The binder covers a patch of strands and an adjoining loop on a DUF6504 domain-containing protein from Sulfobacillus. The strands present aromatic and aliphatic side chains mixed with charged ones, and the loop carries an aspartate next to an arginine. The binder is a nanobody (VHH), and residues are numbered sequentially along each chain. Every structure and outcome here is computed by a prediction model, and none has been measured.

Target sequence: MDFYSELEDQSKSLVKVELKDRVPYRFWWHGQFHKIIRIIDYWRDVSEWWRGEPELWFWRVLTENQGVYELVCYPQSNQWWIYRVYD

Starting nanobody: QLQLQESGPGLVKPSETLSLTCTVSGGSISDFGGYWSWIRQPPGKGLEWIGHIDLLERTKYNPSLKNRVTISVDTSKNQFSLKLSSVTAADTAVYYCARANLWTGEIESRGQGTLVTVSS

Backbone model:
Amino acid sequence: MDFYSELEDQSKSLVKVELKDRVPYRFWWHGQFHKIIRIIDYWRDVSEWWRGEPELWFWRVLTENQGVYELVCYPQSNQWWIYRVYD
Amino acid sequence: QLQLQESGPGLVKPSETLSLTCTVSGGSISDFGGYWSWIRQPPGKGLEWIGHIDLLERTKYNPSLKNRVTISVDTSKNQFSLKLSSVTAADTAVYYCARANLWTGEIESRGQGTLVTVSS
Repeated sequence: MDFYSELEDQSKSLVKVELKDRVPYRFWWHGQFHKIIRIIDYWRDVSEWWRGEPELWFWRVLTENQGVYELVCYPQSNQWWIYRVYD
Repeated sequence: QLQLQESGPGLVKPSETLSLTCTVSGGSISDFGGYWSWIRQPPGKGLEWIGHIDLLERTKYNPSLKNRVTISVDTSKNQFSLKLSSVTAADTAVYYCARANLWTGEIESRGQGTLVTVSS
């Protein structure tokens, strides 16, 4: 009955990410909204010029409170994670 | 609504540089996700992708043209530009600027096109 309550580690927790004009705009993580003020970088795990769409899409972002995060998603599923948190 | 408009000379001499500007209205290039793209259609032929620039000002060019292509953005004027060097008569075409979807690569918005003729 309770195997759905199995805890995942913090690195795999799903994150709600809101998009504005197809770009991450803010995300809900650890009970707080984090508003993104700048996209620092983005990349896919596989080059699209010879394969089409990549499997994972990464976004390095700067937030209003000067936090730096890497968000990651599957392009086809709207599922996002925090991949990395910078100090 | 996002609108794109090409501008530039309609006649370019062989060996010179073709230079076009796309003015974007209805939204800011720096705020909109997408691939800011140049496409052309030679007379009687299909569409040919020239290249694009993204929100981080990174460029990607058609390999068959890439030594001759420069795409740039001027966020203060909300414009992006094409320079195609060393033109020949084969570069005569209708040139379109366009915005491609950042996620899918599909064209979402396109200008009306401008004919550029390469001729003496």

At the start, the binder's CDR1 meets target D21, CDR2 lies along target I39, D41 and Y42, and CDR3 reaches target R22 and an aromatic group that includes Y42, W57 and W59. Each mutant is made from the working design, the best sequence so far, and compared with it.

Changing L to A at position 56, in CDR2, is predicted to impair binding. The leucine rests against target I39, D41 and Y42, and the alanine mutant cannot be placed reliably on the target. A methyl group is probably too small to cover this stretch of strand.

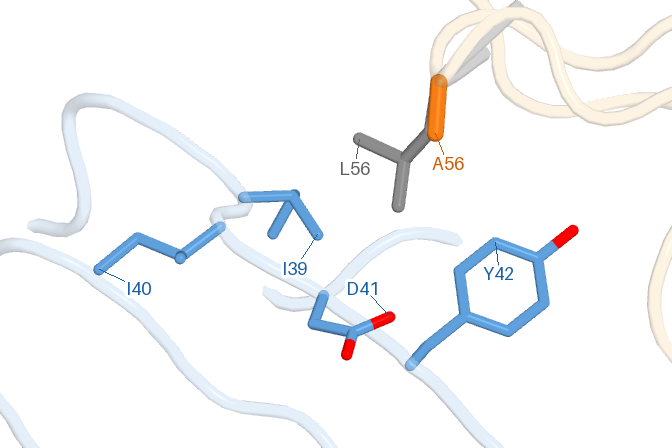
L to A at position 56, laid onto the working design's pose, with the old side chain gray, the new one orange and target I39, I40, D41 and Y42 blue. Dashes in these pictures mark polar contacts in a single prediction; the text counts only contacts that most of the models share.

With W to F at position 103, in CDR3, the mutant is inferior by the score. The tryptophan touches target L19, R22, W57, C73 and W80, hydrogen bonds to the R22 backbone, and bonds through its own backbone to R44. Phenylalanine yields no dependable pose, perhaps because its ring is smaller.

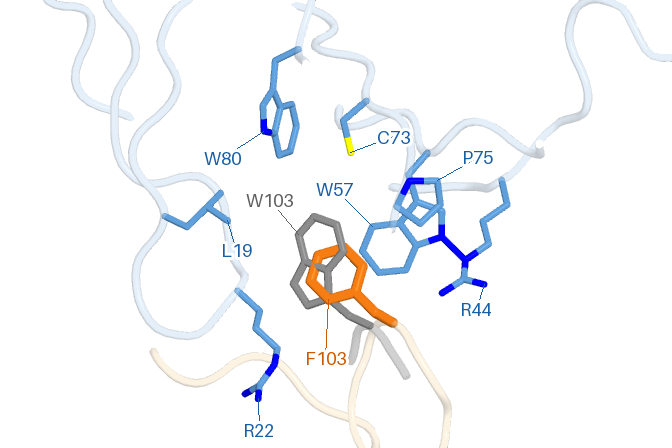
W to F at position 103, near target L19, R22, R44, W57, C73 and W80.

L to F at position 56 is predicted to impair binding. The model no longer settles on a binding mode, so the new contacts are unknown. A flat, rigid ring may fit poorly where leucine meets target I39, D41 and Y42.

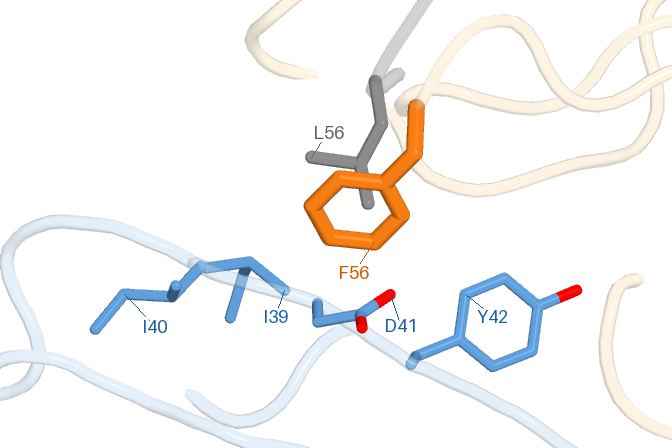
L to F at position 56, beside target I39, I40, D41 and Y42.

The mutant with L to M at position 56 is inferior by the score. Methionine is hydrophobic and close to leucine in size, yet the complex becomes uncertain. Taken with alanine and phenylalanine, this suggests that the target strand favors leucine's particular shape.

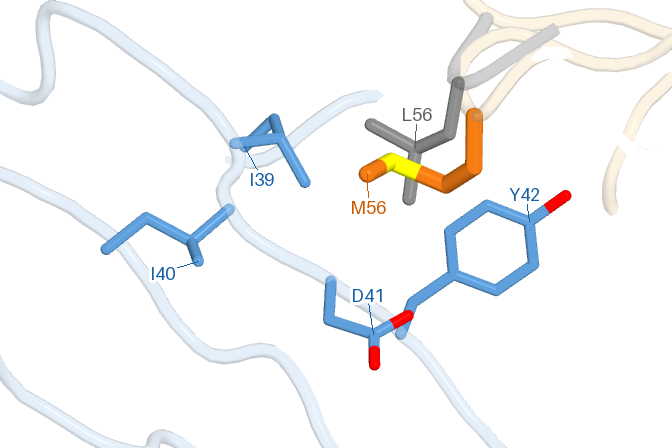
L to M at position 56, beside target I39, I40, D41 and Y42.

Together, D to L at position 54 and R to F at position 58, both in CDR2, are predicted to impair binding. Binder D54 hydrogen bonds to target Y42, while binder R58 forms a salt bridge with target D41 and bonds to the Y42 backbone. The hydrophobic replacements can make none of these bonds, which may explain the lack of a reliable pose, though their effects cannot be separated.

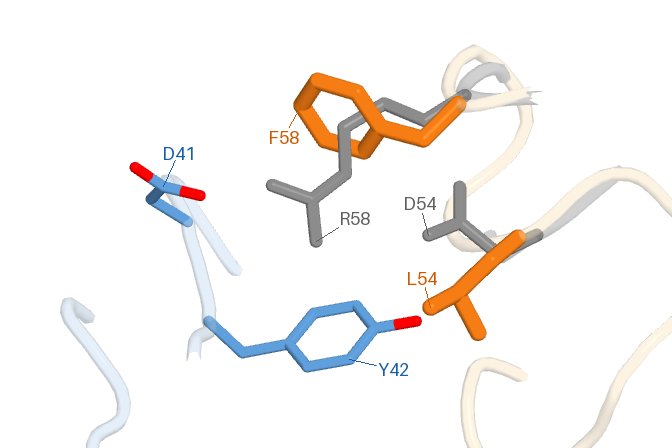
D to L at position 54 and R to F at position 58, overlaid on the working design's pose by target D41 and Y42.

In CDR1, G to V at position 33 gives a mutant that is inferior by the score. The glycine only grazes target D21 and V23, and with valine the binder's placement is doubtful. A branched side chain may crowd the target loop or restrict the CDR1 backbone.

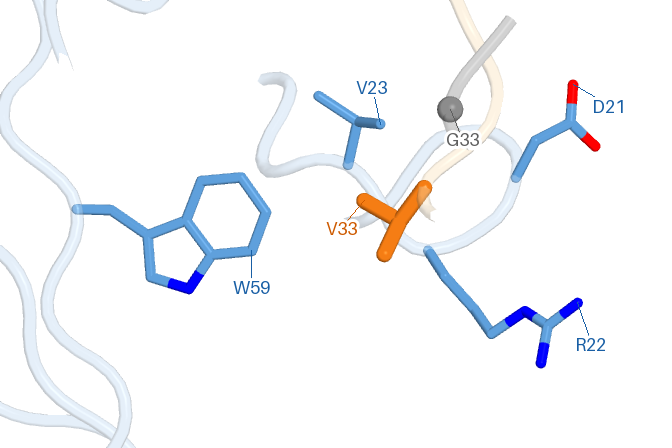
G to V at position 33, with target D21, R22, V23 and W59.

G to K at position 33 is predicted to impair binding. Lysine could in principle pair with target D21, but no trustworthy complex emerges. The shared result for two very different side chains suggests that glycine's small size or flexibility matters here.

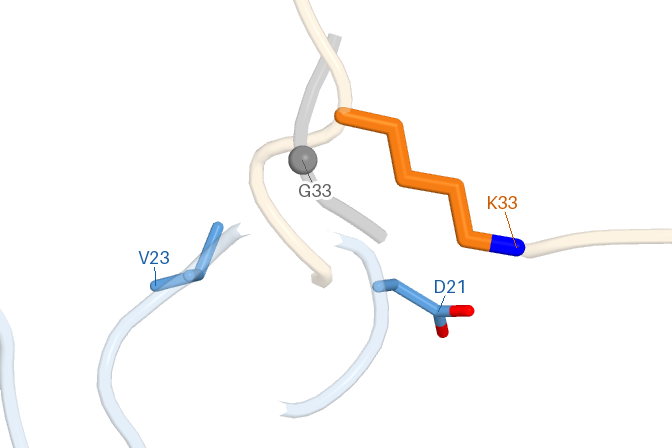
G to K at position 33, with target D21 and V23.

Combining K to M at position 60, in CDR2, with L to E at position 102, in CDR3, leaves predicted binding about the same. Neither residue at position 60 makes lasting contact with the target. Binder L102 lies against target Y42, W57 and W59, whereas the glutamate forms a salt bridge with target R22 and a backbone hydrogen bond to R44. Binder W103 also shifts from target R22 and C73 toward Y42, R44 and W59. The gains and losses may cancel, and neither change is kept.

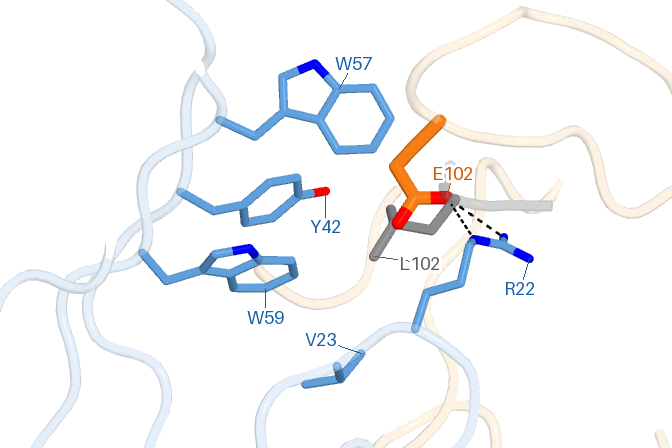
L to E at position 102, among target R22, V23, Y42, W57 and W59.

The pairing of R to G at position 58 with T to N at position 104, in CDR3, is inferior by the score. Glycine removes the side chain that holds target D41 and Y42, and the pose becomes unreliable. Binder T104 has no stable target contact, so losing the arginine is the likelier cause, although this mutant does not isolate it.

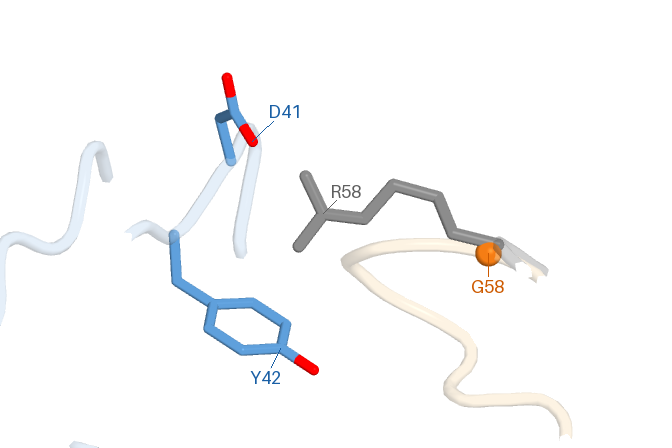
R to G at position 58, overlaid on the working design's pose by target D41 and Y42.

F to S at position 32, in CDR1, together with L to I at position 102 is predicted to improve binding greatly. Where phenylalanine leaned on target D21, serine hydrogen bonds to it, and a hydroxyl plausibly suits that carboxylate better. Isoleucine retains target Y42 and W59, leaves W57 and adds a backbone hydrogen bond to R44.

Nearby, the backbone of binder G33 now bonds to target R22, and binder L55 reaches target V23. Binder W103 gives up target R22 and C73 and gains Y42. The benefit may come from this wider resettling, and neither change can be credited alone. Both enter the working design.

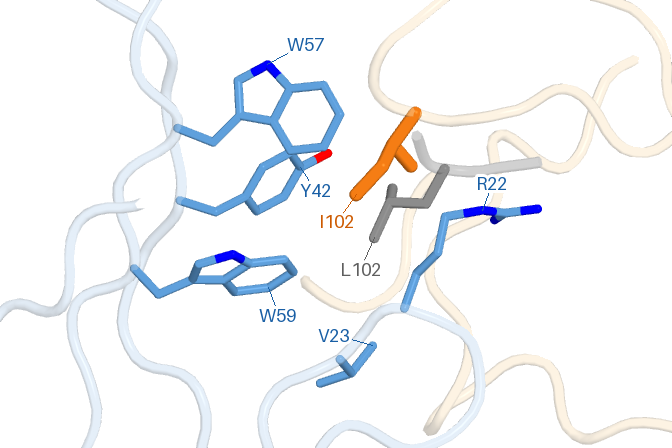
L to I at position 102, among target R22, V23, Y42, W57 and W59.

On this new background, W to F at position 103 is far inferior by the score. The tryptophan here spans target Y42, W43, R44, W57 and W59, with a backbone hydrogen bond to R44, while phenylalanine touches only W57 and P75. Binder G33 and N101 also lose contacts with target R22. The larger indole appears to seat CDR3 in a way that supports the rest of the interface.

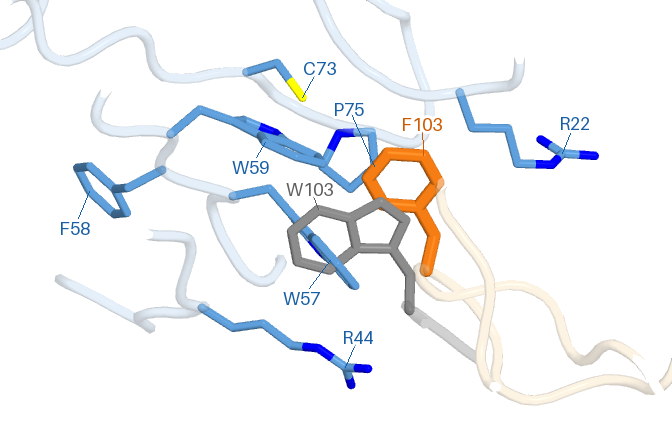
W to F at position 103, near target R22, R44, W57, W59 and P75.

R to A at position 58 is predicted to impair binding severely. Alanine cannot form the salt bridge to target D41 and offers little surface to Y42, and the model finds no convincing arrangement. This single change shows that the prediction depends on the arginine, probably through both its charge and its reach.

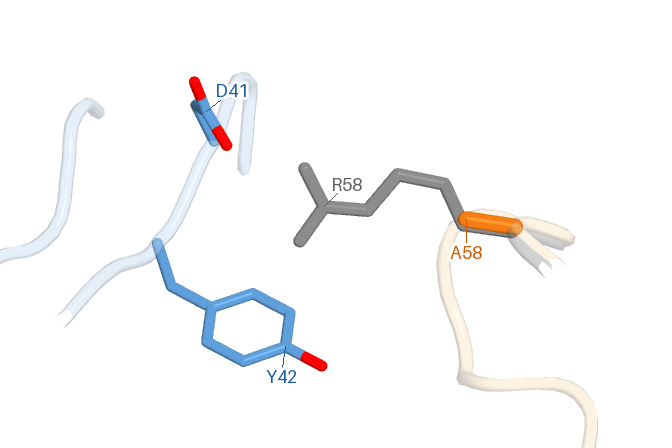
R to A at position 58, overlaid on the working design's pose by target D41 and Y42.

The mutant carrying Y to L at position 35, in CDR1, is superior by the score. Both side chains merely brush target Y42, so direct contacts do not explain the result. Elsewhere, binder G33 gains a backbone hydrogen bond to target D21 and binder L56 reaches target I40, while binder I102 loses its contacts with target R44 and W59. The smaller residue may let the neighboring loops settle differently. L35 joins S32 and I102 in the working design.

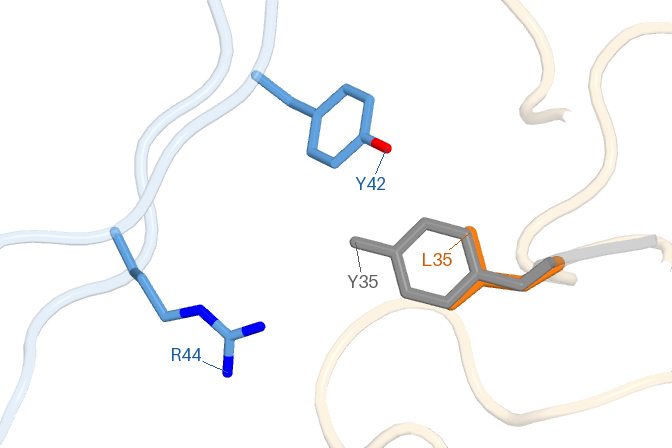
Y to L at position 35, with target Y42 and R44.

L to W at position 56 with R to L at position 58 is predicted to impair binding sharply. Binder L56 covers target I39 through Y42 and binder R58 pairs with target D41, but the mutant has no credible pose. Added bulk and lost charge could each contribute, in line with the single changes at these positions.

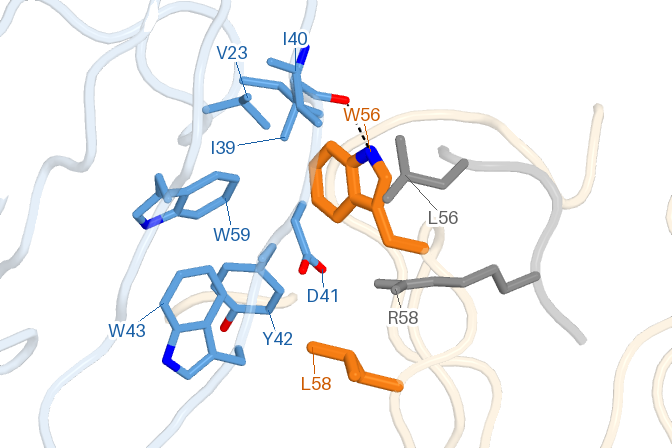
L to W at position 56 and R to L at position 58, with target V23, I39 through W43, and W59.

With S to K at position 32 and I to M at position 102, the design is far inferior by the score. Lysine replaces the serine's hydrogen bond to target D21 with a salt bridge and packing, and methionine touches target W59 as well as Y42. However, binder G33 loses backbone hydrogen bonds to target D21 and R22, and binder N101 comes away from R22. One or both longer side chains may hold the binder off the target loop, outweighing the new contacts.

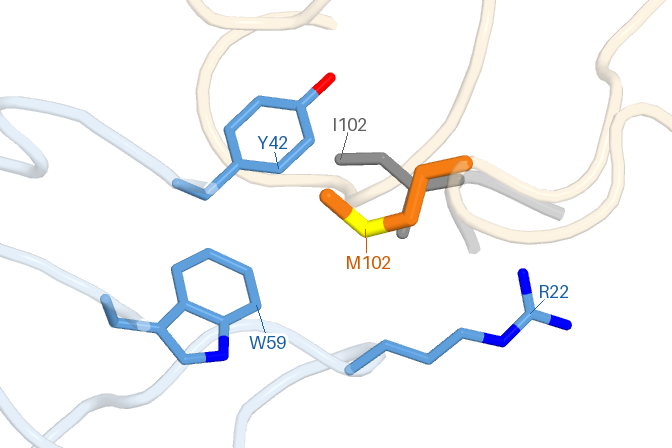
I to M at position 102, with target R22, Y42 and W59.

In CDR3, N to W at position 101 plus W to Y at position 103 is predicted to impair binding heavily. The new tryptophan keeps the asparagine's contact with target R22 and adds W57. Tyrosine preserves the contacts at position 103 and adds hydrogen bonds to target W59 and the F58 backbone. Yet binder G33 loses its backbone bonds to target D21 and R22. The CDR3 gains seem to come at CDR1's expense, though either change could be responsible.

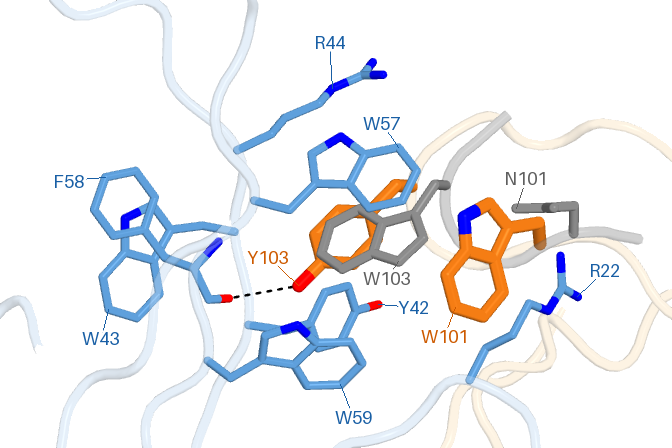
N to W at position 101 and W to Y at position 103, among target R22, Y42, W43, R44, W57, F58 and W59.

L to V at position 56 combined with N to V at position 101 is inferior by the score. The shorter side chain at 56 retains target I39 and Y42 but loses I40 and D41, while position 101 still touches target R22. Binder R58 gains a hydrogen bond to the target Y42 backbone, and binder G33 loses its bond to target R22. Reduced coverage of the strand is a plausible cause, but the change at 101 may contribute.

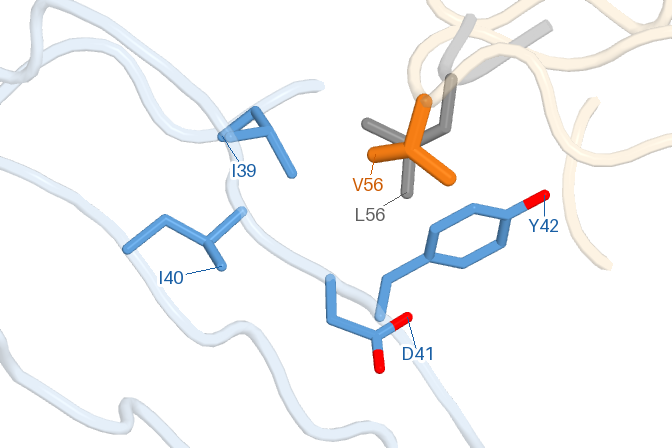
L to V at position 56, beside target I39, I40, D41 and Y42.

The best design of the series carries F to S at position 32, Y to L at position 35 and L to I at position 102. It is far superior to the start by the score, and its interface is predicted with confidence.

Final nanobody: QLQLQESGPGLVKPSETLSLTCTVSGGSISDSGGLWSWIRQPPGKGLEWIGHIDLLERTKYNPSLKNRVTISVDTSKNQFSLKLSSVTAADTAVYYCARANIWTGEIESRGQGTLVTVSS

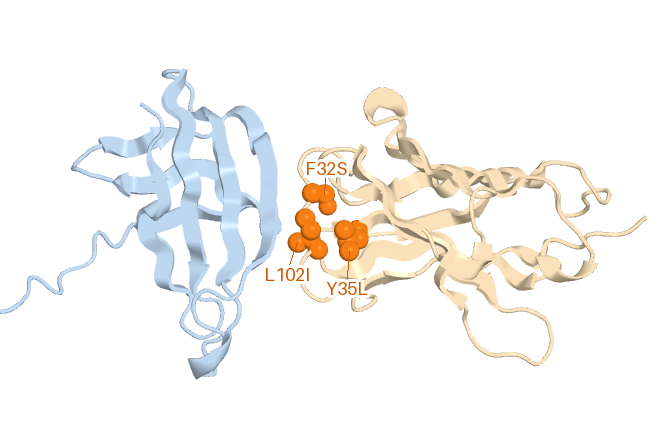
The whole final complex, with the target pale blue, the binder pale orange and the side chains that differ from the start as orange spheres.

The predictions favor a binder that holds three neighboring parts of this target at once. Along target I39 to Y42, they favor leucine at binder position 56 and arginine at 58 to pair with target D41. Binder D54 and L55 also engage target Y42, though neither is varied alone. On the surface formed by target Y42, W43, R44, W57 and W59, they favor tryptophan at 103, with isoleucine beside it at 102. At the target's D21 and R22 loop, they favor glycine at 33 and a small hydrogen-bonding serine at 32, although the evidence for positions 32 and 102 comes only from paired changes. Binder R99 and E108, never varied, form salt bridges with target D21 and R22 respectively. At the edge of the interface, leucine is preferred to tyrosine at 35.

The predictions argue against reshaping binder L56, removing the charge of R58, shrinking W103 or giving G33 a side chain. They also disfavor changes that add local contacts while costing the binder its backbone hydrogen bonds to the target loop.